# Mutating a nanobody against a dTTP/UTP pyrophosphatase

The target is a dTTP/UTP pyrophosphatase from Caldisericota, an enzyme that hydrolyzes nucleoside triphosphates. The binder is a nanobody, modelled at a site where a β-strand lies between helices.

Target sequence, possibly a single domain: MKLILASTSPRRIEMLNKWNFDFDYLHPLFKEISHDGNPVQTAVLNAYGKAKSLQKDYYKSIIIGLDTIVEIDGEIIGKPENKKHHKIILKKLSGKTHRVASGIAILYKEAFLIDYVVTYVAFREILNVEIEDYISSNEGLDKAGGYAAQGIGSSFIKSIDGPLDNVLGTPVFAIREGLYKINRVQKNMRGAI

Starting nanobody: QVQLQESGGGLVQAGGSLRLSCTTSGFTGNLFVYSWFRQAPGEEREFVGAILGNGGYPYYADSVKGRFTISRDNAKNTFYLQMNSLKTEDTAVYYCAAPGLPARVITLAEEYDYWGQGTQVTVSS

Predicted starting complex, target first:
């Protein structure tokens, strides 16, 4: 029985490796749905679609799908596209609270689990010179929200309410709990064999 | 408080069709899954299918795949089970259900917090 991450995100792969998961990773064959309307629900749907896109070929594997958004004041904040956009992102987050939400799907044969994780991150007021210095560091370019919570970007954070690992790149604890639950389901179904 | 109520059950001949409805109320807008289960006499509740909260991505048990369709009307807070090509083994009490959040295995009845009272479907030969 093999664990597959339906993602090629370097950060997700790094975090799962740090927690000693034994897994393969594959690019999902799924076109993401826009997060307009209900963004947390859409993150769950995208996580499911990503995992499901691999299940035809990997039915006997446990497949993990993930989708993560950063949202402030009803607006979805993506990855910086360029330095101008990066500055706009950090200005929007400055002095405000945003949320990081991840949808989770775990598929194994006929068993299928969905979950989500939400973490609220409050930023202090950030000076324009601090924003310019941060952009020059090239940190945060690969992240929705444009910052890294562990690196230089940690100095922007006033407080965090909710699971920290979700902010760091991947809700590893929730994934582990979901895998544990899927294993219990499999054991219960063994009674029919 | 989430409440669910089924309607549309009845007697139908084998090969026939029937549409069940489940009206939901009191939901928070964060329900991510709506599901149908069924229970034949002397049996445990069996998963029939589910639809994700926006009405997309239905998932079906193998025993009903291709014959049953789940859909949702968000404006009416109602979701449906369209049952076609009915067989006598489809005879059961049908329940609509929704799990609480978070983390739930969608195919297991014990994972569901909210249940309707059930509607009888009887398929005669």
């Amino acid at each position: 029985m093999k664990l597959i991450l339906a993602s090629t995100s370097p950060r997700r792969i790094e975090m799962l490796n740090k927690w000693n998961f034994d897994f393969d990773y594959l690019h999902p064959l799924f076109k993401e749905i826009s997060h307009d309307g209900n963004p947390v629900q859409t993150a769950v749907l995208n996580a499911y679609g990503k995992a499901k896109s691999l299940q035809k070929d990997y039915y006997k594997s446990i497949i993990i799908g993930l989708d993560t958004i950063v949202e402030i004041d009803g607006e979805i904040i993506g990855k910086p596209e360029n330095k101008k956009h990066h500055k706009i992102i950090l200005k929007k987050l400055s002095g405000k609270t945003h949320r990081v939400a991840s949808g989770i799907a775990i598929l194994y044969k006929e068993a299928f689990l969905i979950d989500y994780v939400v973490t609220y991150v409050a930023f202090r007021e950030i000076l324009n010179v601090e924003i310019e210095d941060y952009i020059s560091s090239n940190e945060g370019l690969d992240k929705a929200g444009g910052y890294a919570a562990q690196g230089i970007g940690s100095s922007f954070i006033k407080s965090i309410d909710g699971p920290l690992d979700n902010v760091l790149g991947t809700p590893v604890f929730a994934i582990r709990e979901g895998l544990y639950k899927i294993n219990r389901v499999q054991k219960n179904m063994r009674g029919a064999i | 408080q989430v409440q669910l109520q089924e309607s549309g059950g009845g007697l139908v001949q084998a090969g026939g069709s029937l549409r069940l409805s489940c009206t939901t109320s009191g939901f928070t807008g964060n329900l991510f899954v709506y599901s149908w289960f069924r229970q034949a006499p002397g049996e445990e509740r069996e998963f029939v299918g589910a639809i994700l909260g926006n009405g997309g991505y239905p998932y079906y048990a193998d025993s009903v795949k291709g014959r049953f369709t789940i859909s949702r009307d968000n404006a009416k807070n109602t979701f449906y089970l369209q049952m076609n090509s009915l067989k006598t083994e489809d005879t059961a009490v049908y329940y609509c259900a929704a799990p609480g959040l978070p983390a739930r295995v969608i195919t297991l009845a014990e994972e569901y917090d909210y249940w309707g009272q059930g509607t009888q479907v009887t398929v005669s030969s």

Numbering runs sequentially along each chain, without an antibody scheme. The nanobody's CDR3 loop pairs with the target strand at F112 and I114 and reaches helix residues K181 and V185. CDR1 and CDR2 cover another target helix, which carries Q41, V44, L45 and Y48.

Every binding verdict here comes from a prediction, and the structures too are computed rather than measured. Each step is compared with the parent sequence, the best design up to that point, and only predicted gains are carried forward.

## Step 1: G29S, F32V, P102Y

With G29S, F32V and P102Y, predicted binding is weaker. In CDR1, F32 spans target V40, Q41, V44 and Y116, whereas the short valine meets only I114. Binder N54 also loses its backbone hydrogen bond to target Q41. Neither S29 nor Y102 makes a lasting contact, so reduced helix coverage is a plausible cause, though no mutation is isolated.

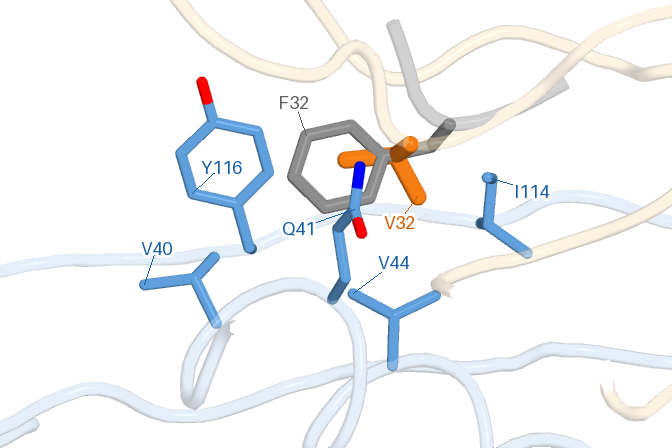
F32V, with the old side chain in gray, the new one in orange, and target V40, Q41, V44, I114 and Y116 in blue. These views use one predicted model apiece and draw its polar contacts as dashes; the discussion ignores those that don't recur across predictions.

## Step 2: F32L

F32L alone is predicted to be harmless, but brings no gain. Leucine keeps target V44 and trades the ring's other partners for I114, suggesting that an aromatic side chain is optional here.

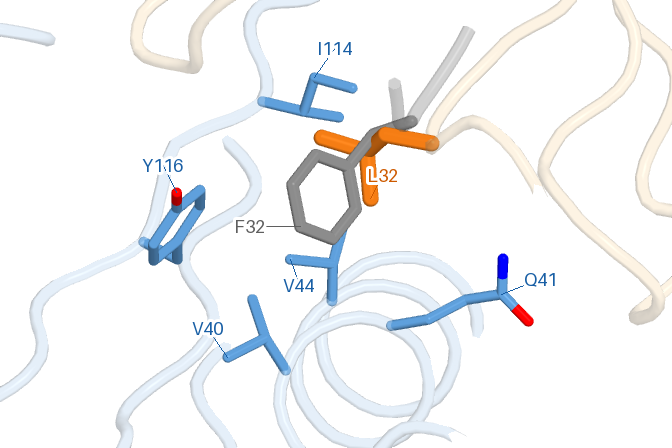
F32L beside target V40, Q41, V44, I114 and Y116.

## Step 3: F32Y, G53K, A103Y

Combining F32Y, G53K and A103Y gives a large predicted loss. The nanobody can no longer be placed reliably, so its new contacts are unknown. In the parent sequence, G53 grazes target Q41, while A103 sits against target D115 and hydrogen bonds through its backbone to D115 and K181. Either small residue may occupy a space too tight for its replacement.

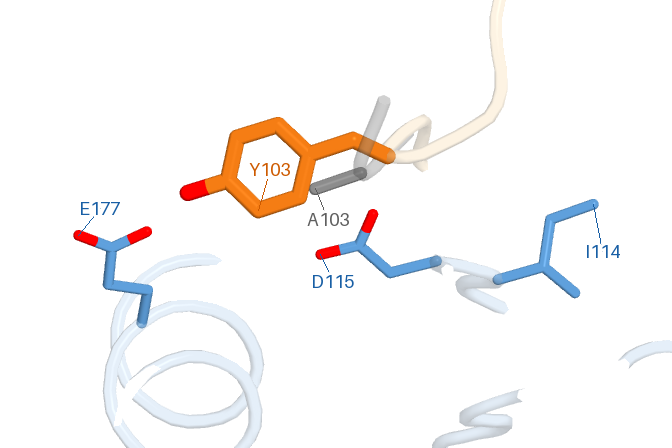
A103Y with target I114, D115 and E177.

## Step 4: Y57S, A103V, V105L

Y57S, A103V and V105L make the nanobody far less likely to bind, by the model. Again, no trustworthy complex emerges. Serine probably cannot cover the target patch of F30, I33, L45 and Y48 that holds the Y57 ring. The other mutations enlarge CDR3 residues beside the target strand and could disturb the pairing.

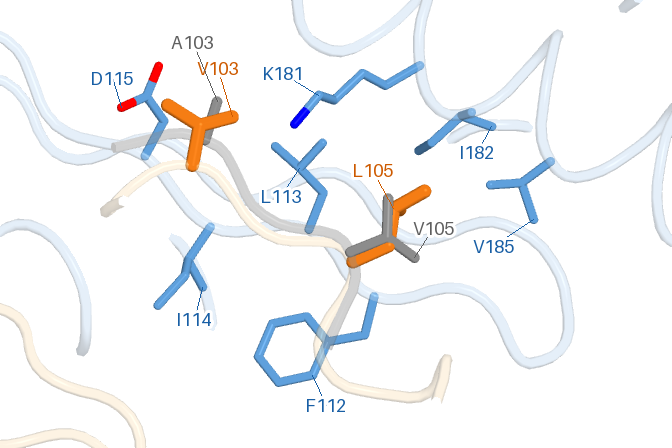
V105L and A103V near target F112 through D115, K181, I182 and V185.

## Step 5: Y57G, A103S, T107A

After Y57G, A103S and T107A, predicted binding is much weaker, with no dependable placement. Binder T107 only skims target E110 and A111 in the parent sequence, and serine adds little bulk at 103. Removing the Y57 ring is therefore the leading suspect, although the others may contribute.

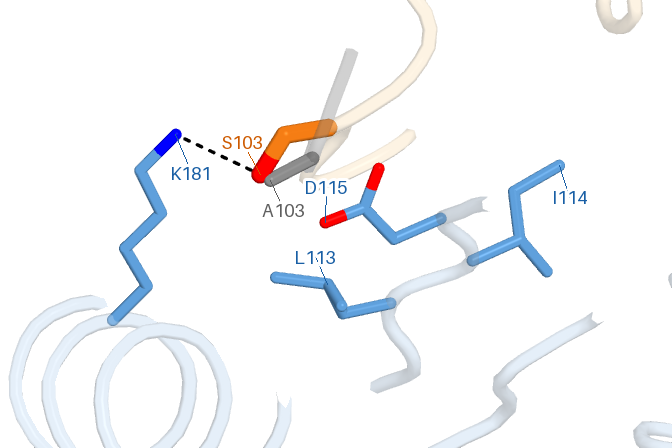
A103S with target L113, I114, D115 and K181.

## Step 6: L31G

L31G leaves predicted binding about level. This CDR1 leucine only brushes target Q41, and glycine makes a backbone hydrogen bond there instead. Binder L52 gains contact with target F112, while binder D62 approaches the similarly negative target E110. These effects may cancel.

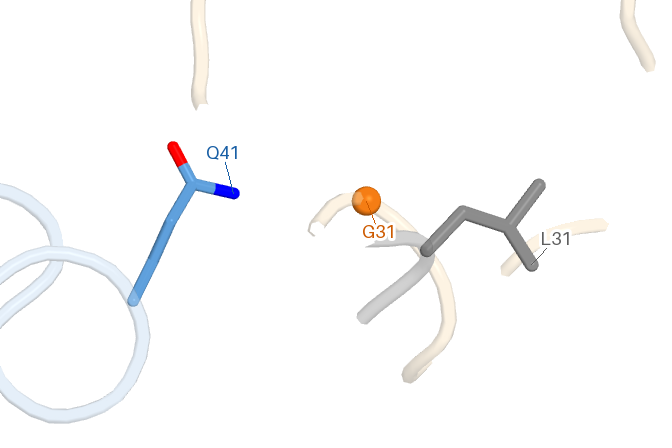
L31G next to target Q41.

## Step 7: P58T, Y59G, A103N

Together, P58T, Y59G and A103N are predicted to be helpful, and all enter the parent sequence. N103 keeps alanine's contacts and adds a backbone-to-backbone hydrogen bond with target I114. In CDR2, T58 makes a backbone hydrogen bond to target Y48 that proline lacks.

Glycine at 59 gives up tyrosine's contacts with target E110 and F112. However, binder L52 now meets F112, and binder D62 hydrogen bonds to E110 and the target's own Y59. Binder N54 loses its bond to target Q41. A more flexible CDR2 and fuller strand pairing could both help, but their shares cannot be separated.

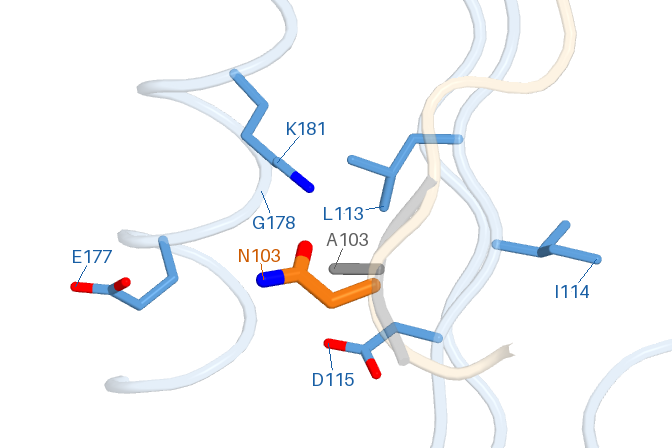
A103N among target L113, I114, D115, E177, G178 and K181.

## Step 8: F32L

On the new parent sequence, F32L is predicted to be harmful. Both side chains rest against target Q41, but binder L101 loses contact with target I114. The cost may be indirect, passed from CDR1 to CDR3.

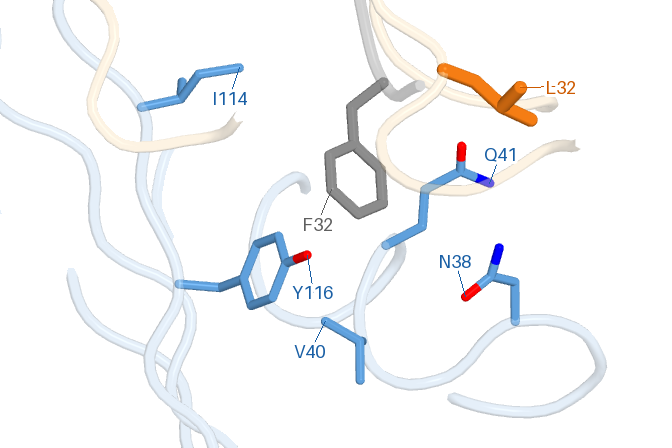
F32L with target N38, V40, Q41, I114 and Y116.

## Step 9: N54D

N54D brings a predicted gain and is kept. The CDR2 asparagine lightly touches target Q41, and aspartate grazes both Q41 and H35. Binder L101 also picks up target Y116. A carboxylate may suit the neighboring amide and histidine, though such faint contacts do not fully explain the result.

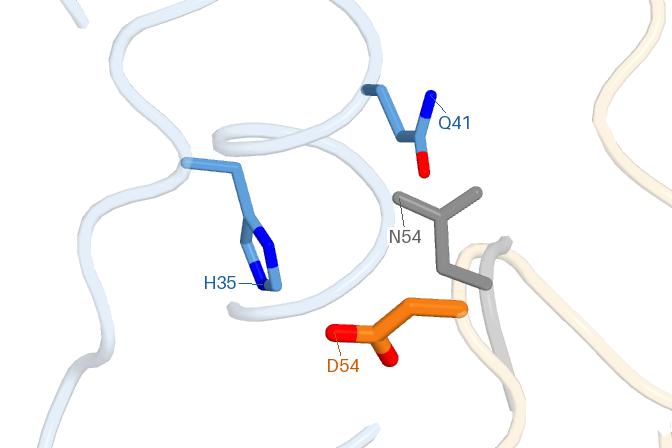
N54D beside target H35 and Q41.

## Step 10: F32L

With D54 in place, F32L makes little difference to predicted binding, so phenylalanine stays. Leucine reaches the same target residues, Q41 and V44, and apparently covers them adequately. Binder L101 lets go of target Y116 at no evident cost.

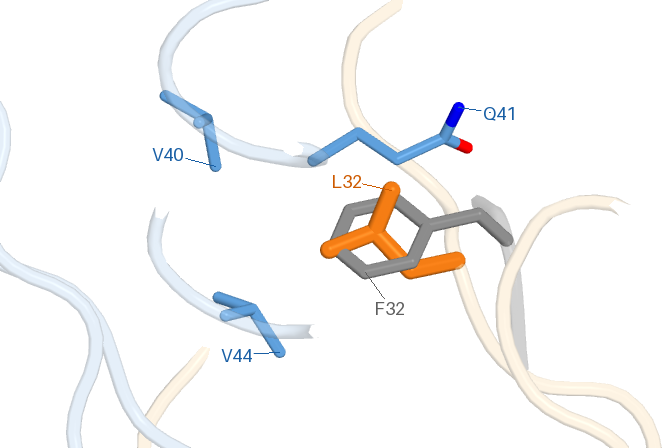
F32L against target V40, Q41 and V44.

## Step 11: I106W

I106W by itself causes a large predicted loss. Like isoleucine, tryptophan pairs its backbone with target F112 and lies against F112 and I114. The surroundings change, however: binder A50 replaces F47 against target F112, binder F32 leaves target V44, and binder D62 no longer rests on target E110. The bulky indole seems to push neighboring parts of the interface out of position.

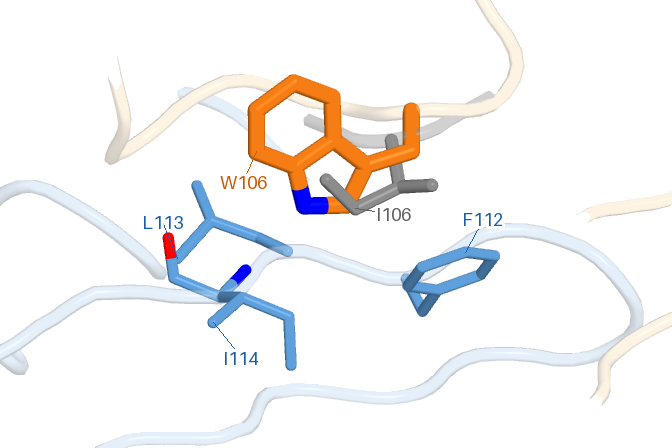
I106W over target F112, L113 and I114.

## Step 12: G53I, Y57W, T107I

A design carrying G53I, Y57W and T107I is much less likely to bind, by the model. W57 hydrogen bonds to target Y48 and reaches F112, but abandons F30 and L45. I53 settles against target Q41, and I107 exchanges target F112 for E110. Binder F47 and L52 also lose target F112, and L52 loses I114. The added bulk appears to break up a well-fitted hydrophobic cluster.

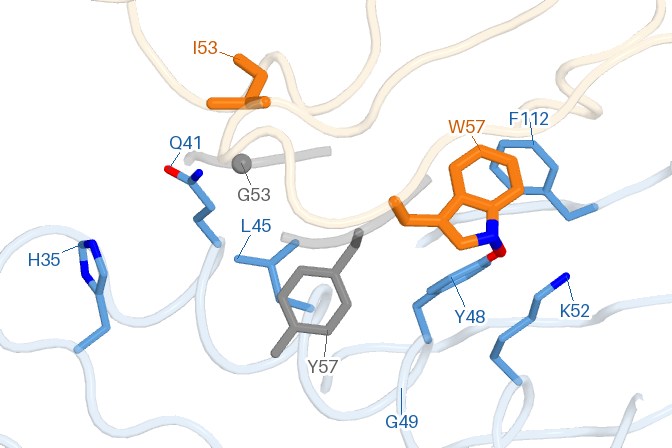
Y57W and G53I with target H35, Q41, L45, Y48, K52 and F112.

## Step 13: F32L, G100R, L108A

With F32L, G100R and L108A, predicted binding is stronger, and this becomes the parent sequence. L32 gives up target Q41 and V44, R100 makes no lasting contact, and A108 only skims target V185 and Q186, where leucine lay against V185.

The new contacts arise elsewhere in CDR1. N30 makes a backbone hydrogen bond to target N38 and touches V40, while L31 settles on target Q41. The loop may be rearranging favorably, but which mutation drives it is unclear.

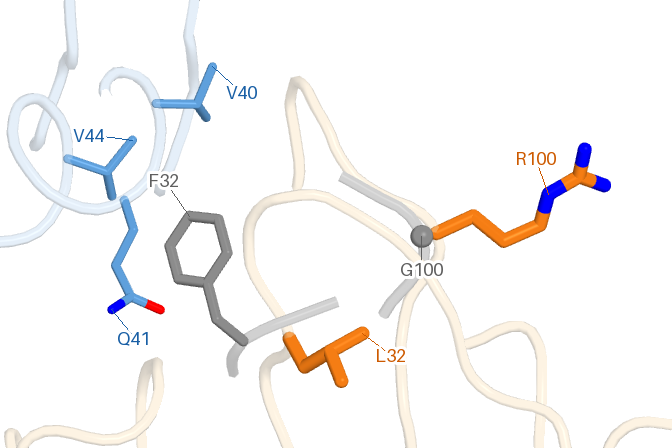
F32L and G100R with target V40, Q41 and V44.

## Step 14: Y57L, L101G, V105I

Y57L, L101G and V105I are predicted to be very harmful as a set. L57 and I105 keep their predecessors' partners, though perhaps with a poorer fit, while G101 loses target I114. The recent N30 and L31 contacts disappear, and binder L32 turns to target V44 and Y116. Removing the L101 side chain may unsettle both loops.

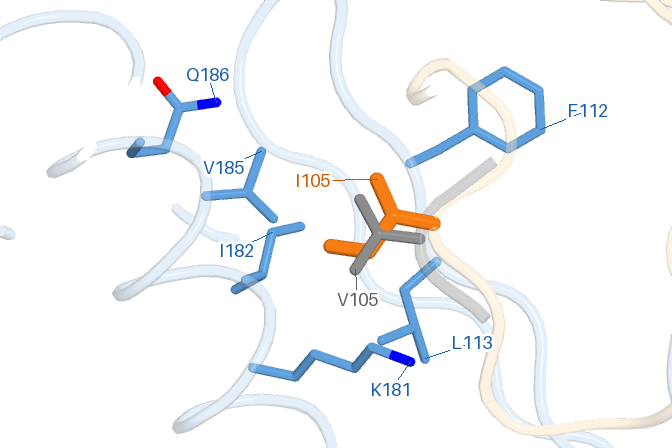
V105I among target F112, L113, K181, I182, V185 and Q186.

## Step 15: Y57W, R104M, I106W

Introducing Y57W, R104M and I106W sharply weakens predicted binding and leaves the nanobody's placement uncertain. Methionine removes a positive charge near target K181, which could ease repulsion. Any such benefit is hidden, and step 11 suggests that I106W alone could account for a large loss.

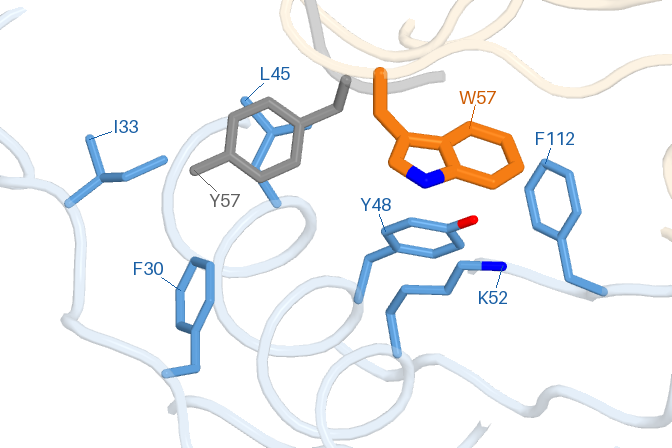
Y57W with target F30, I33, L45, Y48, K52 and F112.

## Step 16: D54N, T58P, N103G

D54N, T58P and N103G produce a large predicted loss. N54 lacks aspartate's hydrogen bond to target Q41, and proline, which has no backbone NH, loses the bond to target Y48. G103 preserves the backbone bonds but has no side chain to lay against target D115. CDR1 also shifts, pulling N30 away from target N38 and V40. Undoing parts of steps 7 and 9 plausibly explains the result.

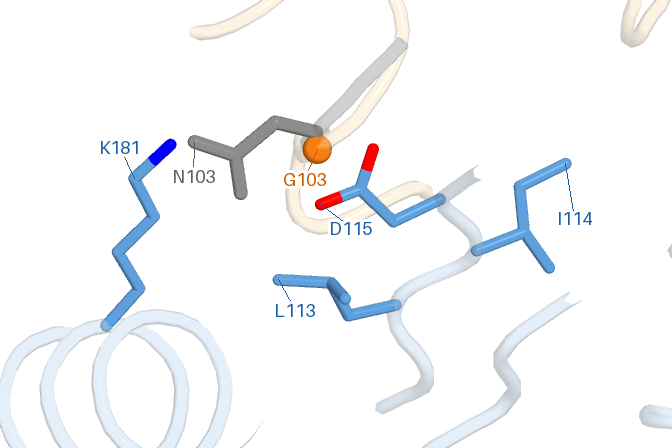
N103G beside target L113, I114, D115 and K181.

## The resulting design

The best design comes from step 13 and carries F32L, N54D, P58T, Y59G, G100R, A103N and L108A. Its interface is modelled with confidence, and its predicted binding is far stronger than the starting nanobody's.

Final sequence: QVQLQESGGGLVQAGGSLRLSCTTSGFTGNLLVYSWFRQAPGEEREFVGAILGDGGYTGYADSVKGRFTISRDNAKNTFYLQMNSLKTEDTAVYYCAAPRLPNRVITAAEEYDYWGQGTQVTVSS

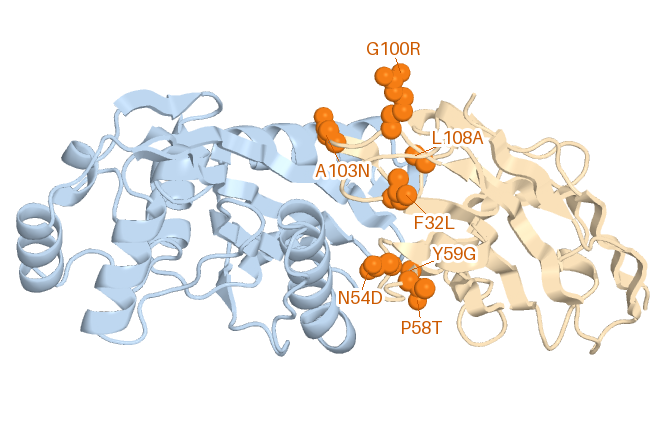
The final complex, with the target in pale blue, the binder in pale orange, and side chains that differ from the start as orange spheres.

## What this target wants from a binder

The predictions favor a CDR3 that pairs with target F112 and I114 through the backbone of binder positions 103, 104 and 106. Compact hydrophobic side chains suit this stretch: valine at 105, facing target L113, I182 and V185, and isoleucine at 106. Asparagine is the best-supported choice at 103, although it is never tested alone. Nearby, binder L101 covers target I114, and binder E111 forms a salt bridge with target K181.

In CDR2, the predictions favor leucine at 52 and tyrosine at 57 against target L45 and Y48, aspartate at 54 near target Q41, and threonine at 58 alongside glycine at 59. Binder position 32 can take phenylalanine or leucine, depending on the surrounding sequence.

The clearest thing to avoid is tryptophan at 106. Replacing Y57 also looks risky, as does putting tyrosine, valine, serine or glycine at 103: each comes with a large predicted loss, though always alongside other mutations. Overall, the predictions favor side chains that preserve the strand pairing and leave room for binder F47 and L52 around target F112.